# Antibody recognition of the Ambispora protein 12738_t:CDS:1

The target was 12738_t:CDS:1, a protein from Ambispora, and the sequence used may represent a single domain of it. The site comprised several strands and their neighboring loops, and the binder was an antibody Fv of 230 residues.

Target sequence: MSDKTYNVLYKPDTPSSVIDKHEADFKAQGAKVVRNKLYKGLMVTMPEANFTVFSAQKDPHIDTIEADGEVKTQ

Starting design: VH: EVQLVESGGGLVQPGGSLRLSCAASGFTFGYSIMHWVRQAPGKGLEWVSAIWPSGDYTYYADSVKGRFTISRDNSKNTLYLQMNSLRAEDTAVYYCAREKYYSSESFVTTLVWGQGTLVTVSS VL: DIQMTQSPSSLSASVGDRVTITCQASQDIDTILNWYQQKPGKAPKLLIYDATNLETGVPSRFSGSGSGTDFTFTISSLQPEDIATYYCQQRRSISMTFGQGTKVEIK

Predicted starting complex, target first:
Amino acid sequence: MSDKTYNVLYKPDTPSSVIDKHEADFKAQGAKVVRNKLYKGLMVTMPEANFTVFSAQKDPHIDTIEADGEVKTQ
Amino acid sequence: EVQLVESGGGLVQPGGSLRLSCAASGFTFGYSIMHWVRQAPGKGLEWVSAIWPSGDYTYYADSVKGRFTISRDNSKNTLYLQMNSLRAEDTAVYYCAREKYYSSESFVTTLVWGQGTLVTVSS
Amino acid sequence: DIQMTQSPSSLSASVGDRVTITCQASQDIDTILNWYQQKPGKAPKLLIYDATNLETGVPSRFSGSGSGTDFTFTISSLQPEDIATYYCQQRRSISMTFGQGTKVEIK
């Protein structure tokens, strides 16, 4: 099962503790997680089935999730 | 291929209003943070406004706050800029721009630009 | 706001010359700086992202360096098609700002 990359964009007023917890939870599942330098956001690489559990929660702090979005070179 | 096509520019009198449109194609518009950036004739680049993919969060440069409104219609892949109470200093080419993300050890962003539309505010 | 001071405002050089442009940020922006080329009547085109990384399809004569507050953009051997205005851009904040631009001409 190949991993997919998800760009999680948070609402601007999201507390950093929420993002910190999500990042830690993803890493605990073995995901590759990179924190956005500018926006409140995470780039998460993990199996689709595992990420679906997270996205199904519809966390109210999240503005948008992009799956397999534009990443690297364009 | 990614295309951003601005329209709605023209000549308008001070105090007037104008609505700019930016038609987007070649990417999933509804996932992108979008911007307006302007350039007065013979001058440098000035950021004007940003809007989140949901449309719910907007940001403005101090020079345009209260006069300009950024919006989007994700069903039409279109970005808008409503410009009210226009001043001579608003004369510029207005560019539509999208965030482009680069994956590396750090998550960084750049802009992909449209061709621009000229707004001239003159009596 | 983070102010970007770009130098020089213009320069004139011969084909084959090494051209150097600098940008100074009013506060630490790490490496979150991009360089754009703009030809007359055209939209800006990305050349360098995150201070040092060459965008796909950009000739290797273009390079960037720096971190913190001091950044340098270099054209190792100026070509006629490099006549343009070059801008640095900080992306440390949502309220992005650009350097004033450097107009590069051929003698």

Binder residues carry the prefix H: for the heavy chain or L: for the light chain, while target residues have none, and numbering is sequential along each chain. All structures and effects were computed from structure predictions rather than measured. Each mutant was made from the running best and compared with it.

In the starting model, CDR-H2 lay against Leu9, Lys11, Pro12, Asp63 and Thr64. CDR-H3 covered the stretch from Val34 to Met43, and both chains met at Tyr39.

## The loop from Asn36 to Tyr39

H:T109H, in CDR-H3, was predicted to improve binding. Threonine had packed only against Tyr39, whereas histidine kept that contact, reached Leu38 and formed a hydrogen bond with Asn36. A backbone hydrogen bond between H:Phe107 and Lys37 was lost, but a larger ring able to both pack and bond apparently outweighed it. This mutant became the running best.

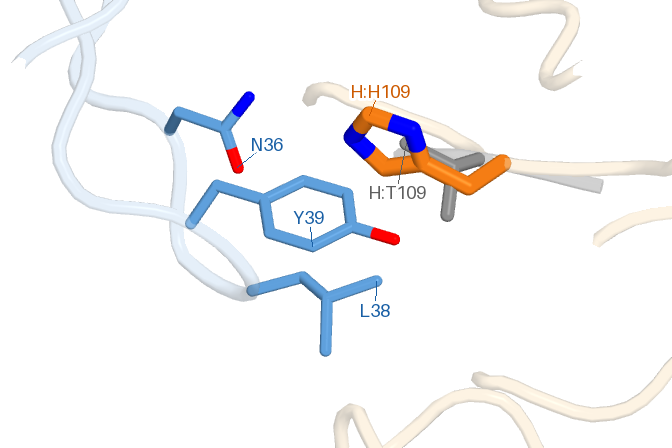
H:T109H with Asn36, Leu38 and Tyr39, showing the old side chain in gray, the new one in orange and target residues in blue. Dashes in these pictures mark polar contacts in a single prediction; the discussion ignores those that don't recur across predictions.

The CDR-L3 mutation L:R91L was computed to be strongly unfavorable. Arginine had formed a hydrogen bond with Tyr39, which leucine cannot do, and the new side chain packed against Leu38 instead. H:Tyr101 also lost contact with Asn7, and H:Phe107 with Val34. The arginine bond may therefore have helped to seat the wider interface, and it was retained.

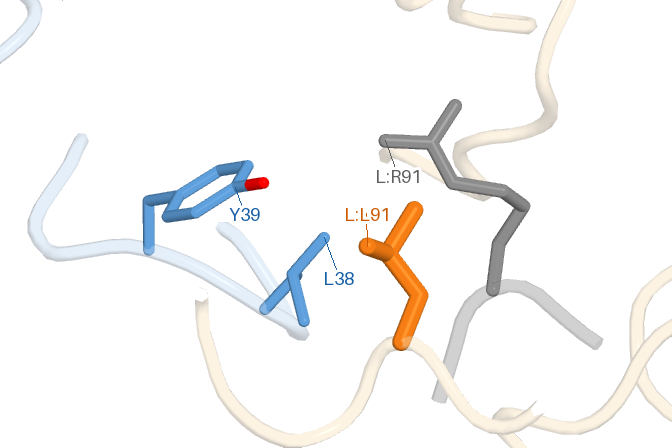
L:R91L beside Leu38 and Tyr39.

## CDR-H2 at Pro12 and Asp63

With H:Y57K, the antibody was expected to be a much weaker binder, and the mutation was discarded. Tyrosine had rested against both Lys11 and Pro12, while lysine touched only Pro12. A flexible chain probably covered these residues less well than a flat ring, and its charge may have been unwelcome near Lys11. A new salt bridge between H:Arg98 and Glu70 did not make up the difference.

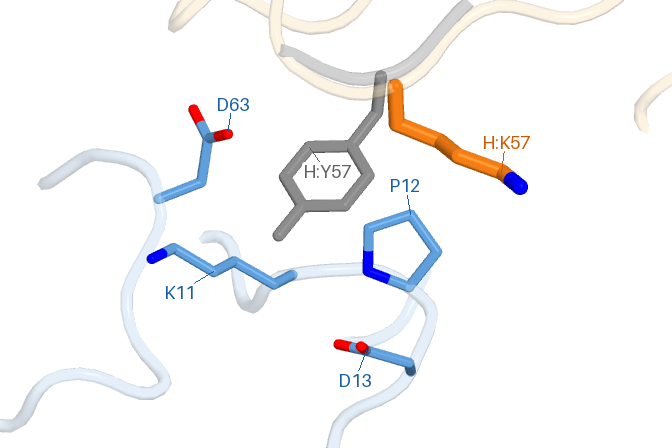
H:Y57K with Lys11, Pro12, Asp13 and Asp63.

H:S54D was predicted to impair binding. Serine had been hydrogen bonded to Asp63 through both backbone and side-chain interactions. Aspartate lost these bonds and placed its negative charge close to that of Asp63, making repulsion a likely cause. Although H:Pro53 gained contact with Asp63, the running best kept its serine.

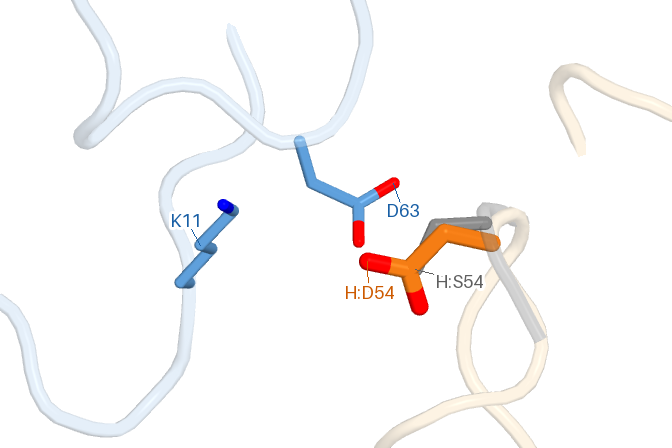
H:S54D near Lys11 and Asp63.

## The surroundings of Tyr39

In CDR-L3, L:I94F was computed to be about neutral and was not adopted. Phenylalanine packed against Tyr39 just as isoleucine had, suggesting that either nonpolar shape would serve and that the extra bulk added little.

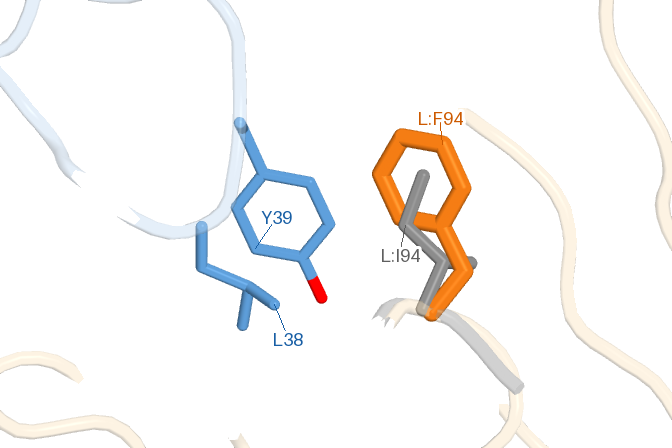
L:I94F alongside Leu38 and Tyr39.

A different mutation at the same position, L:I94D, gave a design expected to be a weaker binder. Aspartate made no lasting contact with the target, so the packing on Tyr39 was lost, though L:Arg91 gained contact with Leu38. Together with the phenylalanine result, this pointed to a preference for a hydrophobic side chain, and isoleucine stayed.

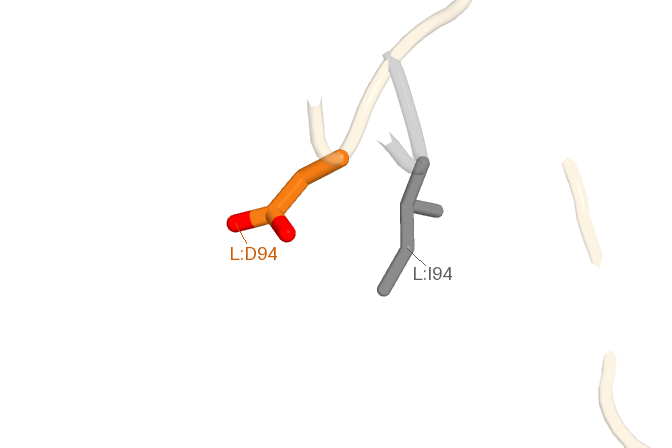
L:I94D, with the old binder superimposed on the new pose and no target residue near enough to draw.

H:E99F, in CDR-H3, was predicted to impair binding severely and was rejected. Glutamate had both packed against Tyr39 and formed a hydrogen bond with it, and phenylalanine preserved only the packing. L:Arg91 also lost its bond to Tyr39, L:Ile94 its packing there, and H:Tyr101 its contact with Asn7. The bulky ring seemed to have disturbed the whole arrangement around Tyr39 as well as removing a polar partner.

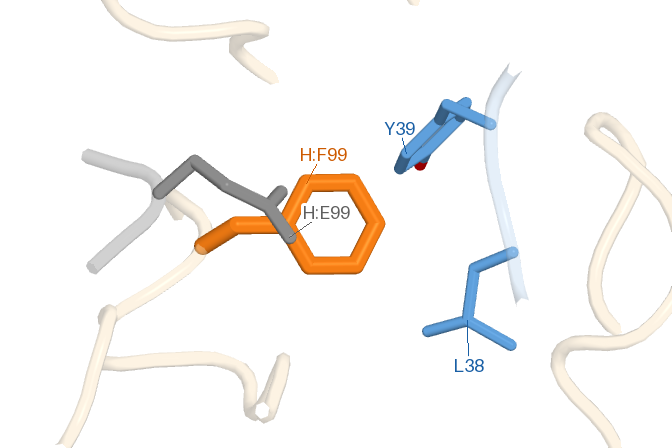
H:E99F next to Leu38 and Tyr39.

## CDR-H3 and CDR-H1 across the strands

H:F107W left predicted binding essentially unchanged, so phenylalanine was kept. It had packed against Asn7, Val34, Arg35, Asn36, Leu42 and Met43, of which tryptophan retained only Val34 and Asn36, while L:Arg91 gained contact with Leu38. The contacts did not readily explain why the narrower footprint cost so little.

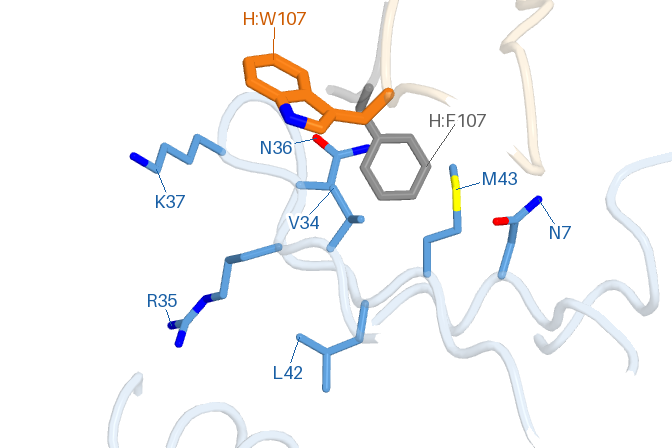
H:F107W with Asn7, Val34, Arg35, Asn36, Lys37, Leu42 and Met43.

The computed effect of H:Y102H, also in CDR-H3, was negligible, and it was not carried forward. Tyrosine had lain against Lys72, whereas the smaller histidine found no stable partner. That contact, at the margin of the site, presumably contributed little.

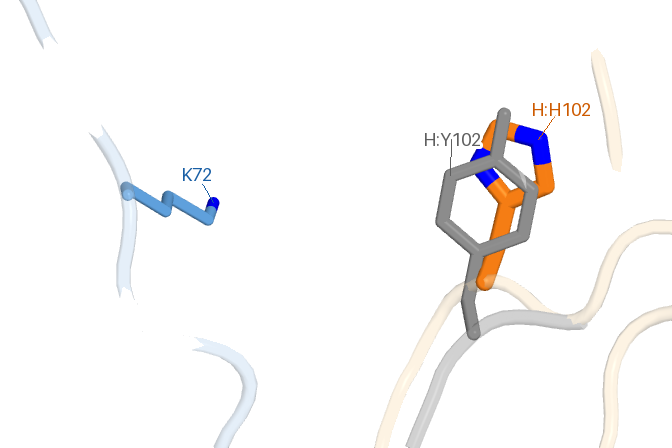
H:Y102H near Lys72.

In CDR-H1, H:G30A was computed to be neither favorable nor unfavorable. Glycine and alanine each only grazed Thr64, so the added methyl group appeared to have little to act on. Glycine remained.

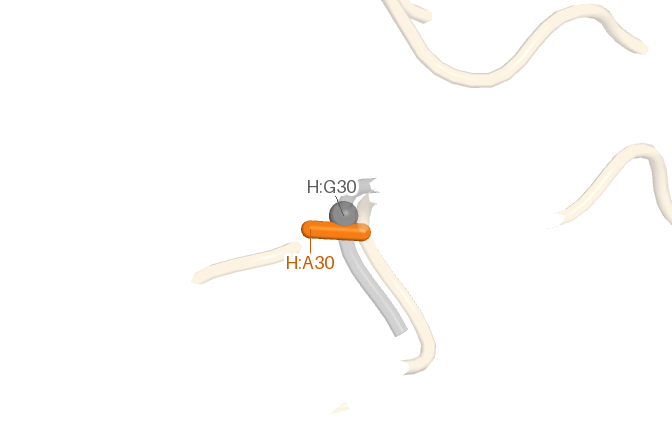
H:G30A, with no target residue within drawing distance.

## CDR-H2 over Leu9 and Asp63

The H:S54V mutant was expected to bind about as well as the running best and did not replace it. Valine kept the backbone hydrogen bond to Asp63 and exchanged the serine side-chain bond for packing. Elsewhere, H:Tyr31 gained contact with Thr64, H:Pro53 with Asp63, and H:Tyr57 formed a hydrogen bond with Asp13. The hydroxyl thus appeared replaceable, which supported the view that aspartate had suffered from its charge or the loss of the backbone bond.

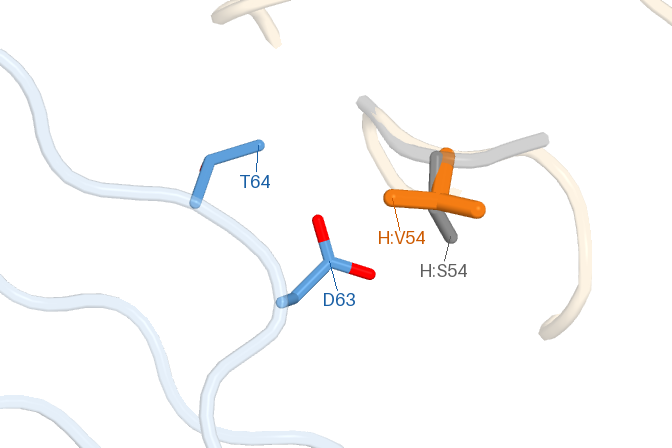
H:S54V beside Asp63 and Thr64.

H:W52Y was computed to be favorable. Tyrosine packed against the same residues as tryptophan, namely Leu9, Pro12, Tyr39 and Asp63, and L:Ile94 newly touched Leu38. The smaller ring may have let the surfaces settle together more closely, although the contacts left the reason uncertain. This mutant, which also carried H:T109H, became the running best.

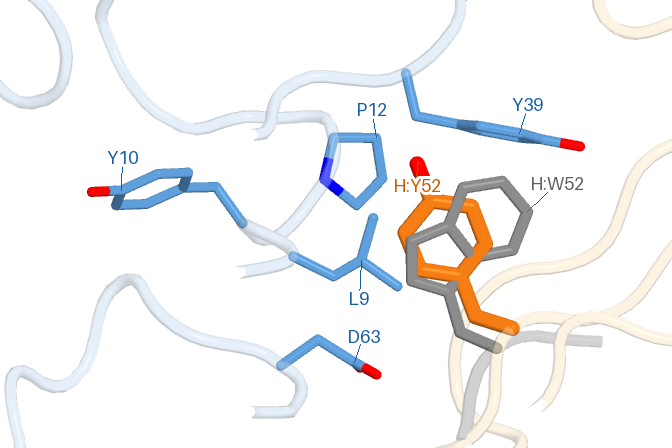
H:W52Y among Leu9, Tyr10, Pro12, Tyr39 and Asp63.

Changing that tyrosine in turn, H:Y52M, was predicted to impair binding. Methionine still packed against Leu9, Pro12 and Asp63 but no longer against Tyr39. Both aromatic residues had bridged these parts of the site, so a rigid ring seemed better suited than a flexible chain, and tyrosine was retained.

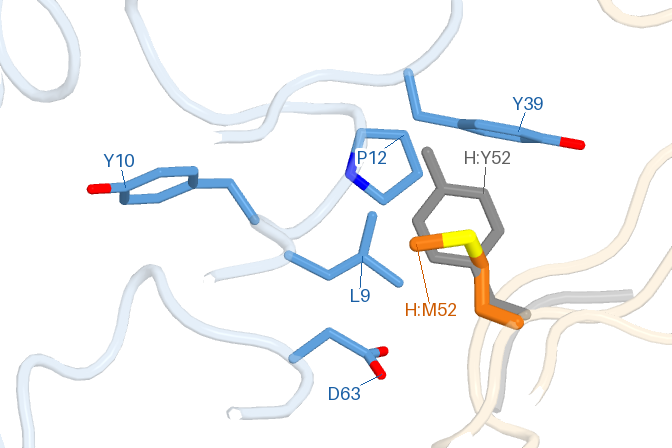
H:Y52M among Leu9, Tyr10, Pro12, Tyr39 and Asp63.

## The rim of the site and the Thr64 strand

H:Y101R, in CDR-H3, made no appreciable difference to predicted binding and was set aside. Tyrosine had only brushed Asn7 and Glu66 in the running best. Arginine packed against Asn7, formed a hydrogen bond with it and made a salt bridge to Glu66. The cost of desolvating and ordering a long charged side chain may have cancelled these gains.

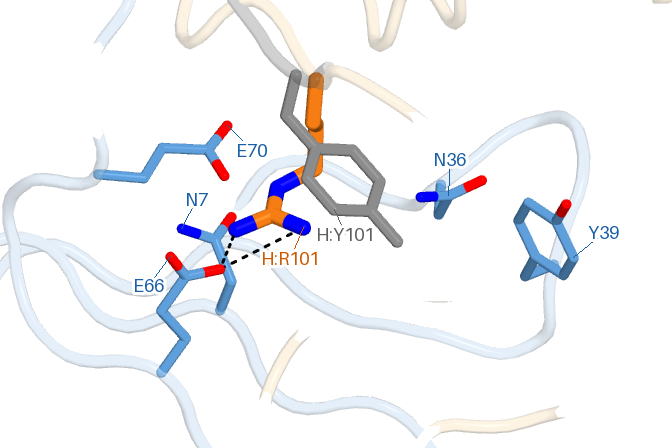
H:Y101R with Asn7, Asn36, Tyr39, Glu66 and Glu70.

Shortening an acidic residue of CDR-H3 by H:E105D was computed to be neutral. Both side chains had the same charge and made only glancing contact with Val34, so the target probably had little means of distinguishing them. Glutamate was kept.

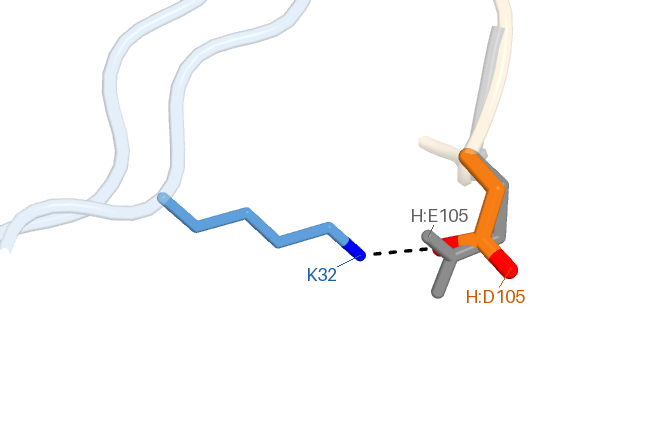
H:E105D near Lys32.

For L:D30E, in CDR-L1, the expected binding strength was about the same as before, and aspartate stayed. Neither residue engaged the target consistently, as would suit a position outside the core of the interface. H:Tyr101 gained a hydrogen bond to Asn7 without evident benefit.

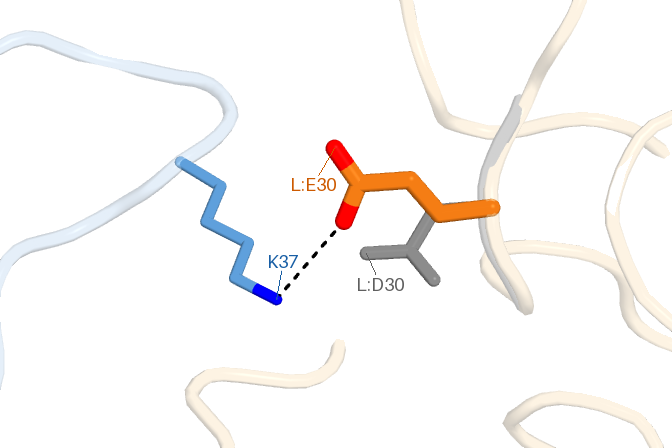
L:D30E near Lys37.

The CDR-H2 mutation H:P53G was computed to be unfavorable and was not kept. Proline had packed against Leu9 and Thr64, whereas glycine made only faint contact with Asp63 and Thr64. Removing the ring took away nonpolar surface and may also have loosened the loop. A salt bridge gained between H:Arg98 and Glu66 did not compensate.

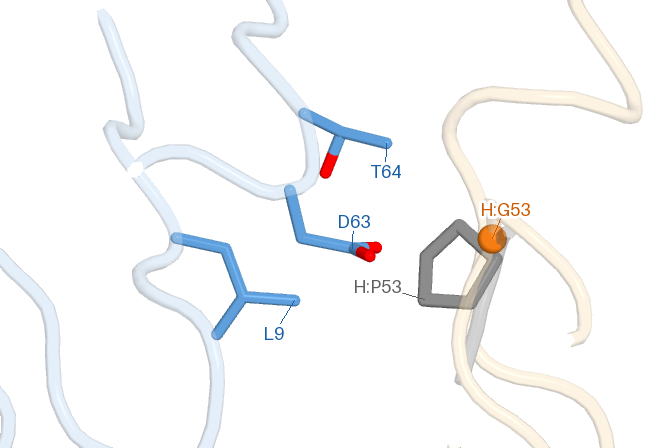
H:P53G with Leu9, Asp63 and Thr64.

## What the predictions favored

The best design overall combined H:T109H and H:W52Y. It was expected to be a much stronger binder than the starting antibody, and its interface was modelled with confidence.

Final design: VH: EVQLVESGGGLVQPGGSLRLSCAASGFTFGYSIMHWVRQAPGKGLEWVSAIYPSGDYTYYADSVKGRFTISRDNSKNTLYLQMNSLRAEDTAVYYCAREKYYSSESFVHTLVWGQGTLVTVSS VL: DIQMTQSPSSLSASVGDRVTITCQASQDIDTILNWYQQKPGKAPKLLIYDATNLETGVPSRFSGSGSGTDFTFTISSLQPEDIATYYCQQRRSISMTFGQGTKVEIK

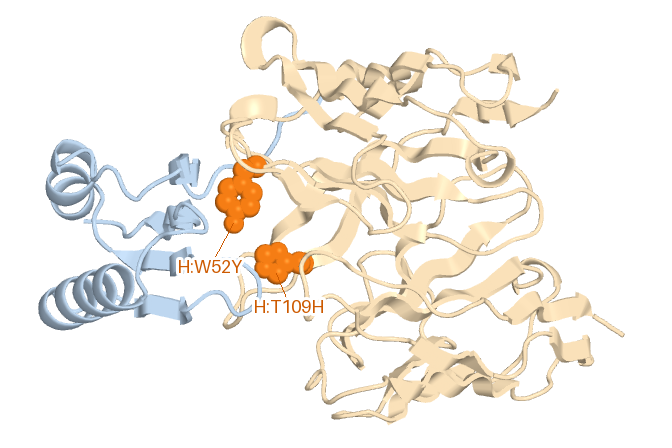
The final complex, with the target in pale blue, the binder in pale orange and the side chains that differ from the start as orange spheres.

The predictions favored a binder that surrounded Tyr39 with both polar and nonpolar partners. H:Glu99 and L:Arg91 supplied hydrogen bonds, position L:94 suited a hydrophobic residue such as isoleucine or phenylalanine, and histidine at H:109 extended the contact to Asn36 and Leu38. In CDR-H2, the preference was for rings: tyrosine at H:52 between Leu9, Pro12 and Tyr39, proline at H:53 on Leu9 and Thr64, and tyrosine at H:57 on Lys11 and Pro12. Position H:54 accepted a small uncharged residue that preserved the backbone bond to Asp63, and H:107 accepted either phenylalanine or tryptophan.

The mutations tried at H:30, H:101, H:102, H:105 and L:30 offered no predicted gain, even when they added a salt bridge. The models argued against placing an acid beside Asp63 or at L:94, against exchanging the CDR-H2 rings for flexible residues, and against replacing H:Glu99 or L:Arg91, the polar partners of Tyr39, with hydrophobic side chains.